Antibody Fv recognition of a Kazal-like domain

The target is a Kazal-like domain-containing protein from Gnathostomata.

Target sequence: MKVTQSFLIAAIVAFIFTNMSKGININEETEQPACDKYILPGCARNYAPVCGTDGNTYSNECLMCLEIKQRKVNIRITKHAECNR

Starting Fv, numbered sequentially along each chain: VH: QVQLQQSGPRLVRPSQTLSLTCAISGDSVSSSYTIWSWIRQSPSRGLEWLGRTIYNEKWLNDYAVSVKSRITVNPDTSRNQFTLQLNSVTPEDTALYYCAREEIDRETYFVTAIRYWGQGTLVTVSS VL: QSALTQPASVSGSPGQSITISCTGTSSDVGNLDDANWYQQHPDKAPKVLLYEVSKRPSGVSSRFSGSKSGNTASLTISGLQAEDQADYHCSSFTNDAGYVFGGGTKLTVL

Computed backbone of the complex, before any changes:
Amino acid sequence: MKVTQSFLIAAIVAFIFTNMSKGININEETEQPACDKYILPGCARNYAPVCGTDGNTYSNECLMCLEIKQRKVNIRITKHAECNR
Amino acid sequence: QVQLQQSGPRLVRPSQTLSLTCAISGDSVSSSYTIWSWIRQSPSRGLEWLGRTIYNEKWLNDYAVSVKSRITVNPDTSRNQFTLQLNSVTPEDTALYYCAREEIDRETYFVTAIRYWGQGTLVTVSS
Amino acid sequence: QSALTQPASVSGSPGQSITISCTGTSSDVGNLDDANWYQQHPDKAPKVLLYEVSKRPSGVSSRFSGSKSGNTASLTISGLQAEDQADYHCSSFTNDAGYVFGGGTKLTVL
């Protein structure tokens, strides 16, 4: 085994670990937004912020659900507050 | 210019079904970003939102908790109208009924004020 | 009992300014960032005067203005005129309850 093969194996292991961590995140709790309760696309204007797994702050859960539906993306709630950004 | 014209009976017996129709001109009942709703008004409860329907890839409905078990709002695309059906009425359902168009702001997606109202139909529920 | 509280009546003389309050009593109503105001004359449907607190639709007189502070929205009518005698309703839209209306305020012009 050469130095280049060792580096490639380390890179593959890091890639696998990163992907497993993203799929099984036991140290971070996320929550599915309750999108079924909204009649989209119309949202109320209330401010009750949620932070998404996409790193964006949404002014309320309805707006996050709208983004999920319109862009067909999977966003979960990391916390019921503005993101720390 | 959008106009809403109401029709339907003005006297309904207790336990029967109240049915009202709202005919739309100047717009389509399946128009995007528009919501079709029913509101009633009585001296004891003031203005009371009852429920709505909207077309977004399919028809969706949303009803006030106070009437949810008894209400249906139905669109009719072939006649360009929508209806209110309220089952099992009592004298407490006596009110002036309005159909209305709610709007969604296309830039913000917030529901806005109700700008379009039908002429109103006073429905009396009595024996 | 409405989640939006309005005084039952107010009165004023021609030329005066009057203010009608609308106070939210529920977290679902929030701070009334979307407060709407309607004017209703006898035997007529409500007419939008203001939306989003202070925005006037085309054709509404600039004598009608709106503001809010905290959970209270206010409608101010300046230069009061006889035709301003009507009922006034505030409303807010909520995701949980749909439109919520205040109990209404009867304005009498003396």
């Amino acid at each position: 085994m050469k130095v280049t093969q060792s580096f490639l194996i380390a890179a593959i292991v890091a890639f696998i670990f990163t992907n497993m961590s993203k799929g099984i995140n036991i140290n971070e709790e996320t929550e599915q937004p309750a999108c079924d309760k909204y009649i989209l696309p119309g949202c109320a204007r209330n401010y009750a912020p949620v932070c998404g797994t996409d790193g964006n702050t949404y002014s309320n859960e309805c707006l996050m659900c709208l983004e999920i539906k319109q862009r067909k993306v999977n966003i979960r709630i990391t916390k019921h507050a503005e993101c720390n950004r | 210019q959008v106009q809403l014209q109401q029709s339907g009976p003005r006297l309904v017996r207790p336990s029967q079904t109240l049915s009202l129709t709202c005919a739309i001109s100047g717009d389509s009942v399946s128009s995007s970003y528009t919501i079709w709703s029913w509101i009633r008004q009585s001296p004891s409860r003031g203005l009371e939102w009852l429920g709505r329907t909207i077309y977004n890839e399919k028809w969706l409905n949303d009803y006030a908790v106070s009437v949810k078990s008894r209400i249906t709002v139905n669109p009719d695309t072939s006649r360009n109208q929508f209806t209110l059906q309220l089952n099992s009425v009592t004298p407490e359902d006596t009110a002036l009924y309005y159909c209305a168009r709610e709007e969604i702001d296309r830039e913000t997606y917030f529901v806005t004020a109700i700008r379009y109202w039908g002429q109103g139909t006073l429905v009396t529920v009595s024996s | 009992q409405s989640a939006l509280t309005q005084p039952a009546s107010v009165s004023g003389s021609p030329g005066q300014s009057i203010t009608i309050s609308c106070t939210g009593t529920s977290s679902d109503v929030g701070n009334l960032d979307d407060a709407n105001w309607y004017q209703q004359h006898p035997d007529k449907a409500p007419k939008v005067l203001l939306y989003e607190v202070s925005k006037r639709p085309s054709g509404v007189s600039s004598r009608f203005s709106g503001s809010k502070s905290g959970n209270t929205a206010s409608l101010t009518i300046s230069g009061l005129q006889a035709e301003d005698q009507a009922d006034y309703h505030c409303s807010s839209f909520t995701n949980d309850a749909g439109y919520v209306f205040g109990g209404g305020t009867k304005l009498t012009v003396l």

All structures and binding outcomes described here are computed, not measured.

The first design combines heavy Phe110Gly with light Asp34Ile, and its predicted affinity is far lower than that of the starting Fv, the incumbent. Heavy Phe110 lies against target Cys43, Ala44, Arg45 and Leu63, while light Asp34 meets the same arginine. The variant cannot be placed reliably on the target, plausibly because it gives up both an aromatic surface and an acid beside a positive charge.

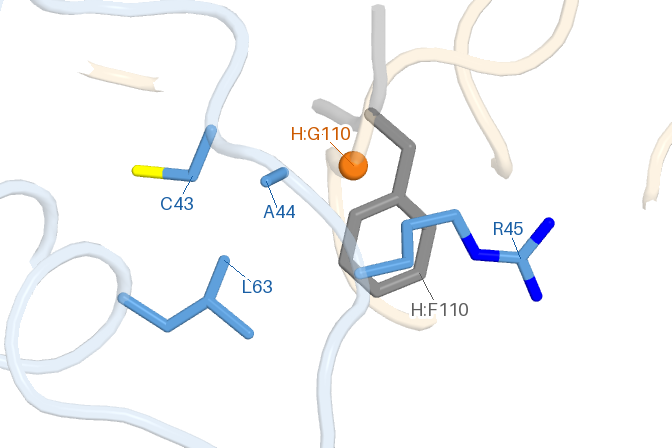
Heavy Phe110Gly beside target Cys43, Ala44, Arg45 and Leu63, with the old side chain gray, the new one orange and target residues blue. The close-ups each come from a single predicted structure, whose polar contacts are dashed; some don't hold up in repeat predictions, and the text doesn't count them.

Heavy Asn61Thr with light Asp34Trp is predicted to bind worse. Either residue at heavy 61 only grazes target Ile39. The tryptophan still meets target Arg45, but light Asp33 loses that arginine and light Phe93 loses target Cys43, although light Asn95 gains target Cys62. The bulky indole may displace its neighbors.

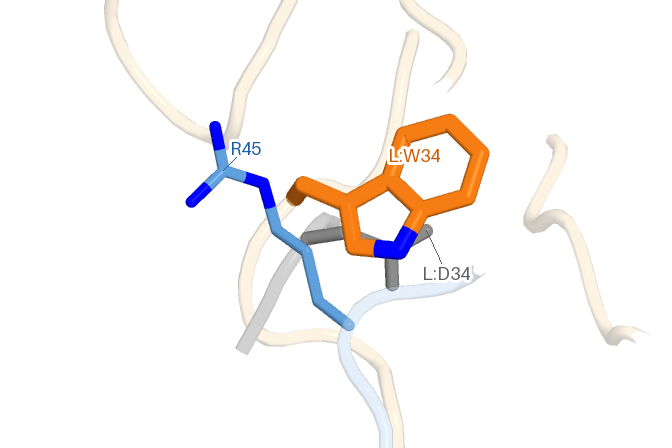
Light Asp34Trp beside target Arg45.

Pairing heavy Phe110Trp with light Asn95Tyr is expected to hurt. In the incumbent, light Asn95 touches target Tyr38 and Ala44 and hydrogen bonds to the alanine's backbone. Both replacements are larger and might crowd this loop, but no dependable model of the complex emerges.

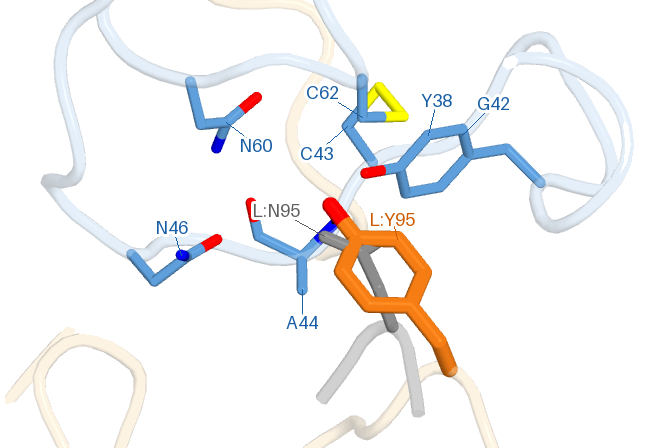
Light Asn95Tyr near target Tyr38, Ala44, Asn46 and Cys62.

With heavy Asn56Asp and light Asn95Ser, predicted binding is improved, and this design becomes the incumbent. Heavy 56 trades a hydrogen bond to the backbone of target Leu40, and contact with target Pro41, for a salt bridge to target Lys69. Light Ser95 keeps target Tyr38 but releases Ala44. The new charge pair is a likely source of the gain, though neither change is tested alone.

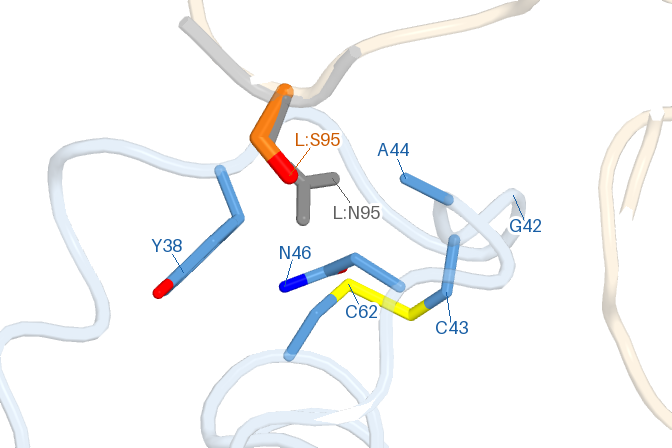
Light Asn95Ser near target Tyr38, Ala44 and Asn46.

Heavy Tyr109Phe with light Asp34Arg is far inferior by the score. Heavy Tyr109 rests on target Leu66 and shares a backbone hydrogen bond with target Cys43, both of which phenylalanine could in principle preserve. Repulsion between light Arg34 and target Arg45 is the more obvious suspect, but the variant's placement is too uncertain to confirm it.

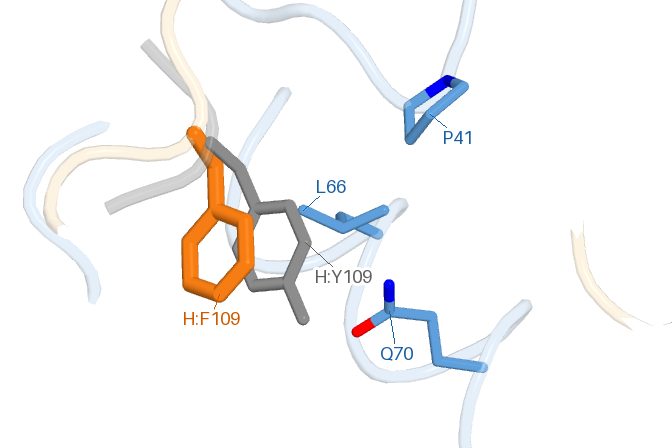
Heavy Tyr109Phe beside target Pro41, Leu66 and Gln70.

For heavy Val111Glu with light Asp34Trp, predicted affinity is much lower. Heavy Val111 sits against target Gly42 and bonds backbone to backbone with target Cys43. No reliable binding geometry results. Burying a carboxylate so near the target backbone is probably costly, and the tryptophan again removes an acid beside target Arg45.

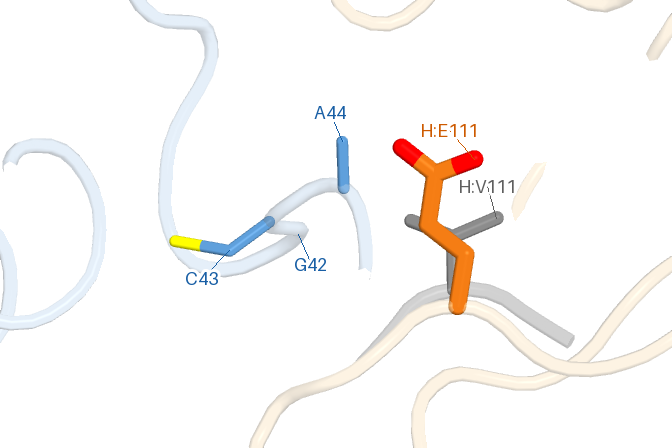
Heavy Val111Glu beside target Gly42, Cys43 and Ala44.

The design carrying heavy Tyr33His and heavy Leu60Ile is predicted to bind worse. Isoleucine preserves the leucine's contact with target Ile39, whereas histidine fails to hold the tyrosine's contact with target Pro41. Proline stacks well on aromatic faces, and the smaller, more polar imidazole may be a poorer partner.

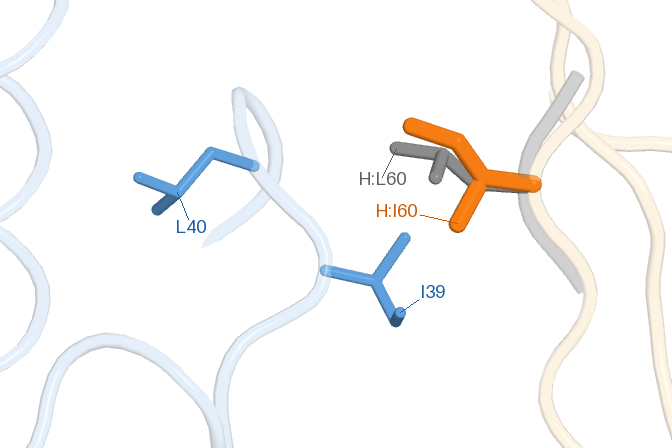
Heavy Leu60Ile beside target Ile39 and Leu40.

When heavy Tyr109Gly accompanies light Ser95Val, predicted binding is reduced. Glycine retains the backbone hydrogen bond to target Cys43 but has no side chain to cover target Leu66. Light 95 shifts from target Tyr38 to Asn46, a polar partner that probably offers valine little in compensation.

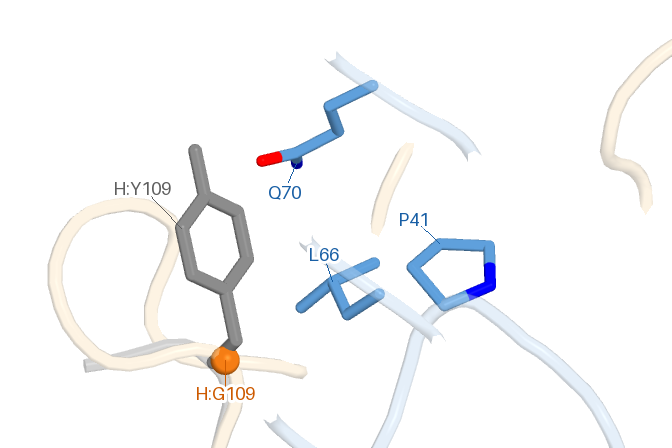
Heavy Tyr109Gly beside target Pro41, Leu66 and Gln70.

Heavy Tyr33Trp together with light Asp33Tyr is expected to hurt. The heavy-chain ring leaves target Pro41 for Gln70, and light 33 leaves target Arg45 for Asn46. Both larger residues find partners, but these apparently do not repay the loss of a ring on proline and an acid near arginine.

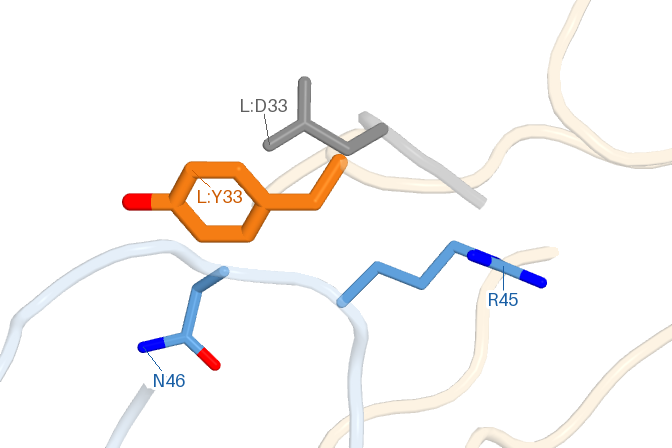
Light Asp33Tyr beside target Arg45 and Asn46, with the old binder superimposed on the new pose.

Combining heavy Ile54Val with heavy Tyr109Gly gives far lower predicted affinity. Valine still reaches target Pro41, and glycine again keeps the bond to target Cys43 while losing Leu66. The penalty exceeds that of the earlier design with this glycine, a difference the contacts do not explain.

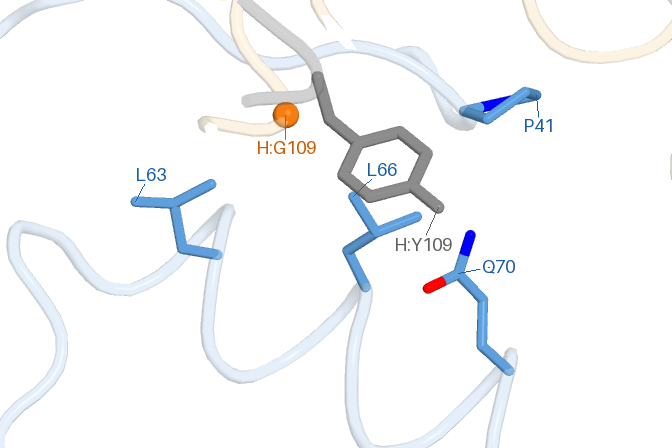
Heavy Tyr109Gly near target Pro41, Leu63, Leu66 and Gln70.

Heavy Arg52His with light Asp34Glu is predicted to bind much worse. Heavy 52 only brushes target Ile39 before and after, while the longer acid keeps target Arg45 and adds Ala44. These contacts leave the loss unexplained, but retaining the charge at light 34 does not suffice to protect this design.

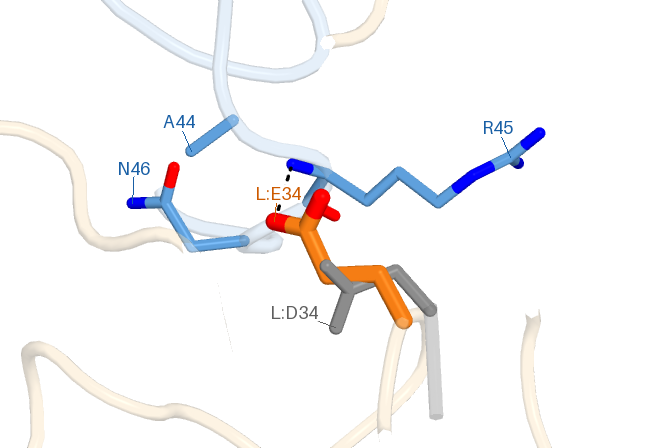
Light Asp34Glu beside target Ala44, Arg45 and Asn46.

With heavy Asp56Leu and heavy Phe110Tyr, predicted binding is sharply reduced. Leucine touches target Pro41 but cannot form the salt bridge to target Lys69. Tyrosine keeps the phenylalanine's partners, while light Asp33 loses target Arg45. The missing charge pair probably matters, and the added hydroxyl may also be hard to accommodate.

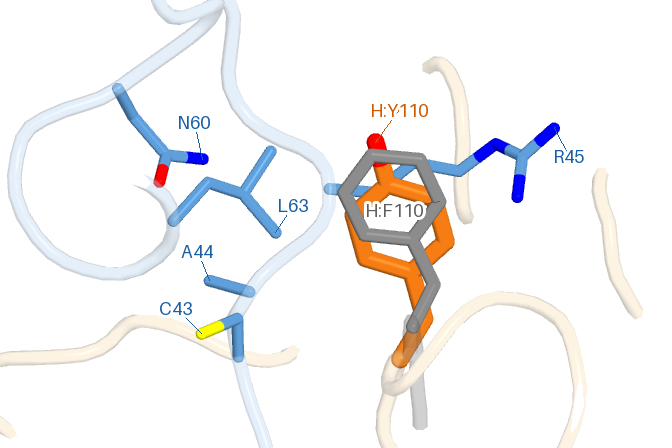
Heavy Phe110Tyr among target Cys43, Ala44, Arg45 and Leu63.

The pairing of heavy Asn61Ser and light Phe93Trp is inferior by the score. Heavy 61 remains at the fringe of target Ile39, which heavy Arg52 now contacts. Light Phe93 spans target Cys43 and Ala44, but tryptophan keeps only the alanine, and light Ser95 loses target Tyr38. The larger ring seems to fit this loop less well.

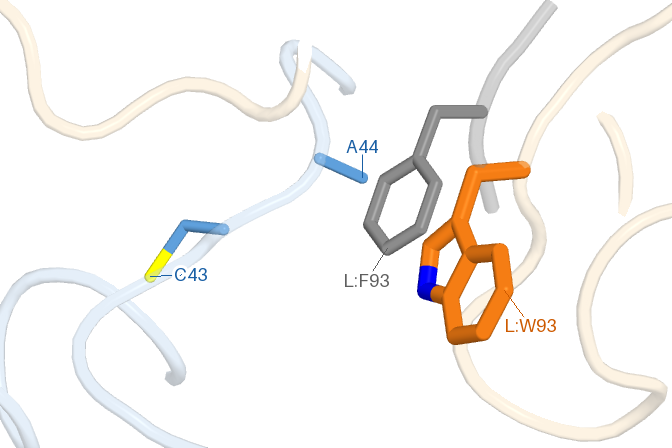
Light Phe93Trp beside target Cys43 and Ala44.

Heavy Ile104Thr with heavy Phe110Lys is expected to hurt greatly. The isoleucine covers target Pro41 and Gly42, and the phenylalanine reaches from that same loop to target Leu63. The variant has no trustworthy pose, perhaps because both nonpolar contacts turn polar and the lysine brings a like charge toward target Arg45.

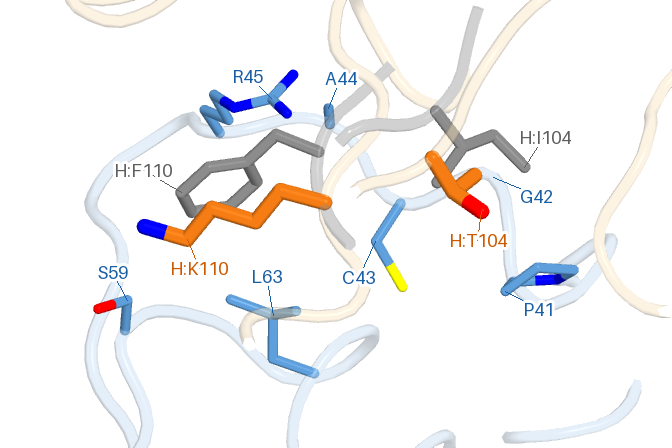
Heavy Phe110Lys and Ile104Thr near target Pro41, Gly42, Arg45 and Leu63.

For heavy Asp56Asn with heavy Ile104Phe, predicted affinity is far lower. The neutral amide gives up the salt bridge and only skims target Leu40, Pro41 and Lys69. Phenylalanine keeps target Pro41 but loses Gly42. The result fits a role for the charge at heavy 56, though a poorer fit at heavy 104 could also account for it.

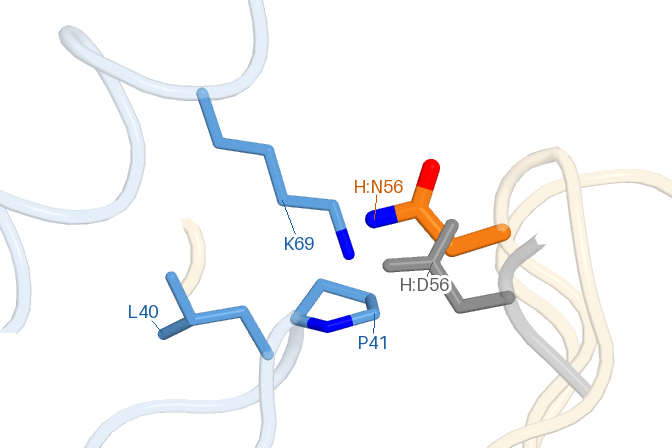
Heavy Asp56Asn beside target Leu40, Pro41 and Lys69.

A design with heavy Tyr109Gly and heavy Arg115Leu is predicted to bind worse. Neither residue at heavy 115 has a steady target partner. Glycine keeps its bond to target Cys43 but leaves Leu66, and heavy Tyr33 slips off target Pro41. A new salt bridge from heavy Glu57 to target Lys72 apparently cannot offset the lost packing.

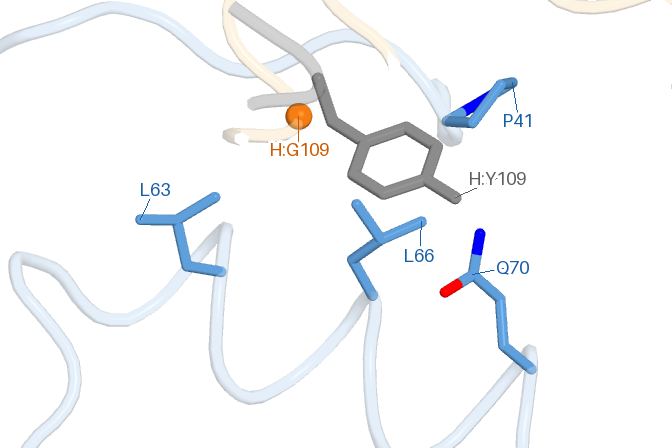
Heavy Tyr109Gly with target Pro41, Leu63, Leu66 and Gln70.

Heavy Glu102Thr with light Asp96Ser is far superior by the score and becomes the incumbent. Neither position holds a steady contact with the target, before or after. Elsewhere, heavy Arg52 settles against target Ile39, and light Asp33 gains contact with target Asn46 and a hydrogen bond to the backbone of target Tyr47. Removing the acids may alter loop shape or local electrostatics, but their separate shares are unknown.

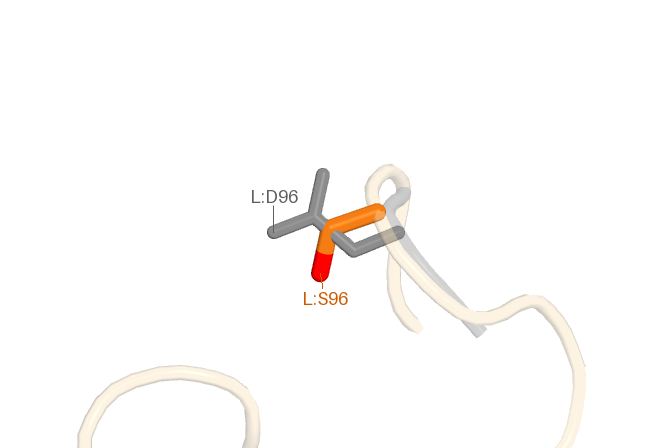
Light Asp96Ser, with no target residue close enough to be drawn.

When heavy Thr102Asp joins light Ser95Asn, predicted binding is greatly reduced. The asparagine keeps target Tyr38, adds target Ala44 and Cys62, and hydrogen bonds to target Asn46 and the Ala44 backbone. Heavy 102 still has no steady partner, and light Asp33 loses target Asn46. A loss despite richer contacts suggests that an acid at heavy 102 is unfavorable, although the paired change prevents a firm assignment.

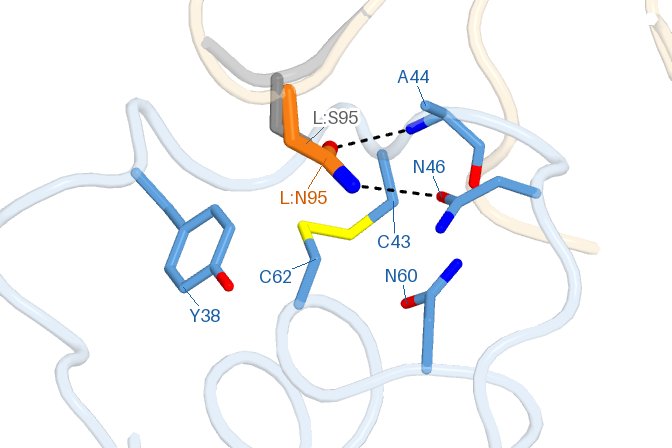
Light Ser95Asn near target Tyr38, Ala44, Asn46 and Cys62.

The best design overall carries heavy Asp56 and Thr102 with light Ser95 and Ser96, and is predicted to bind far better than the starting Fv, with a confidently modelled interface.

Final sequence: VH: QVQLQQSGPRLVRPSQTLSLTCAISGDSVSSSYTIWSWIRQSPSRGLEWLGRTIYDEKWLNDYAVSVKSRITVNPDTSRNQFTLQLNSVTPEDTALYYCARTEIDRETYFVTAIRYWGQGTLVTVSS VL: QSALTQPASVSGSPGQSITISCTGTSSDVGNLDDANWYQQHPDKAPKVLLYEVSKRPSGVSSRFSGSKSGNTASLTISGLQAEDQADYHCSSFTSSAGYVFGGGTKLTVL

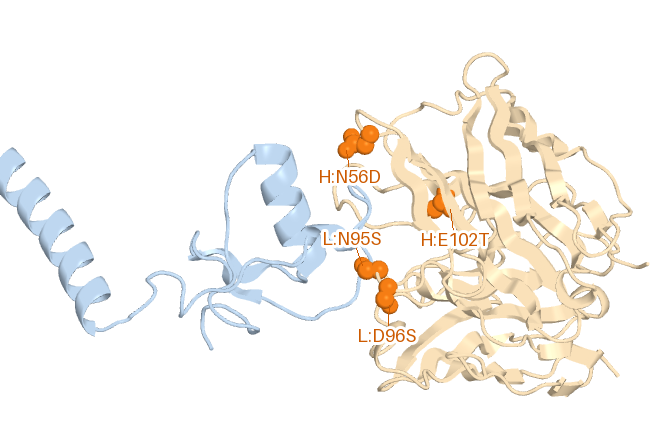
The whole final complex, with the target pale blue, the binder pale orange and side chains that differ from the start as orange spheres.

The predictions favor a binder that closely covers the target loop from Tyr38 to Tyr47. Heavy Tyr109 and Val111 hold target Cys43 through backbone hydrogen bonds. Aromatic rings supply much of the packing: heavy Phe110 between the loop and target Leu63, heavy Tyr109 on target Leu66, heavy Tyr33 on target Pro41, and light Phe93 on target Cys43 and Ala44. Aliphatic side chains at heavy 60, 104 and 111 cover target Ile39, Pro41 and Gly42.

Acids are favored where they have partners, with heavy Asp56 facing target Lys69, light Asp34 and Glu52 around target Arg45, and light Asp33 at the backbone of target Tyr47. Small, neutral, polar residues are favored at heavy 102 and light 95 and 96. Because every change comes paired, these preferences remain inferences. The predictions argue against removing or enlarging the contact rings, placing charges at heavy 110 or 111, replacing light Asp34 or heavy Asp56, and returning an acid to heavy 102.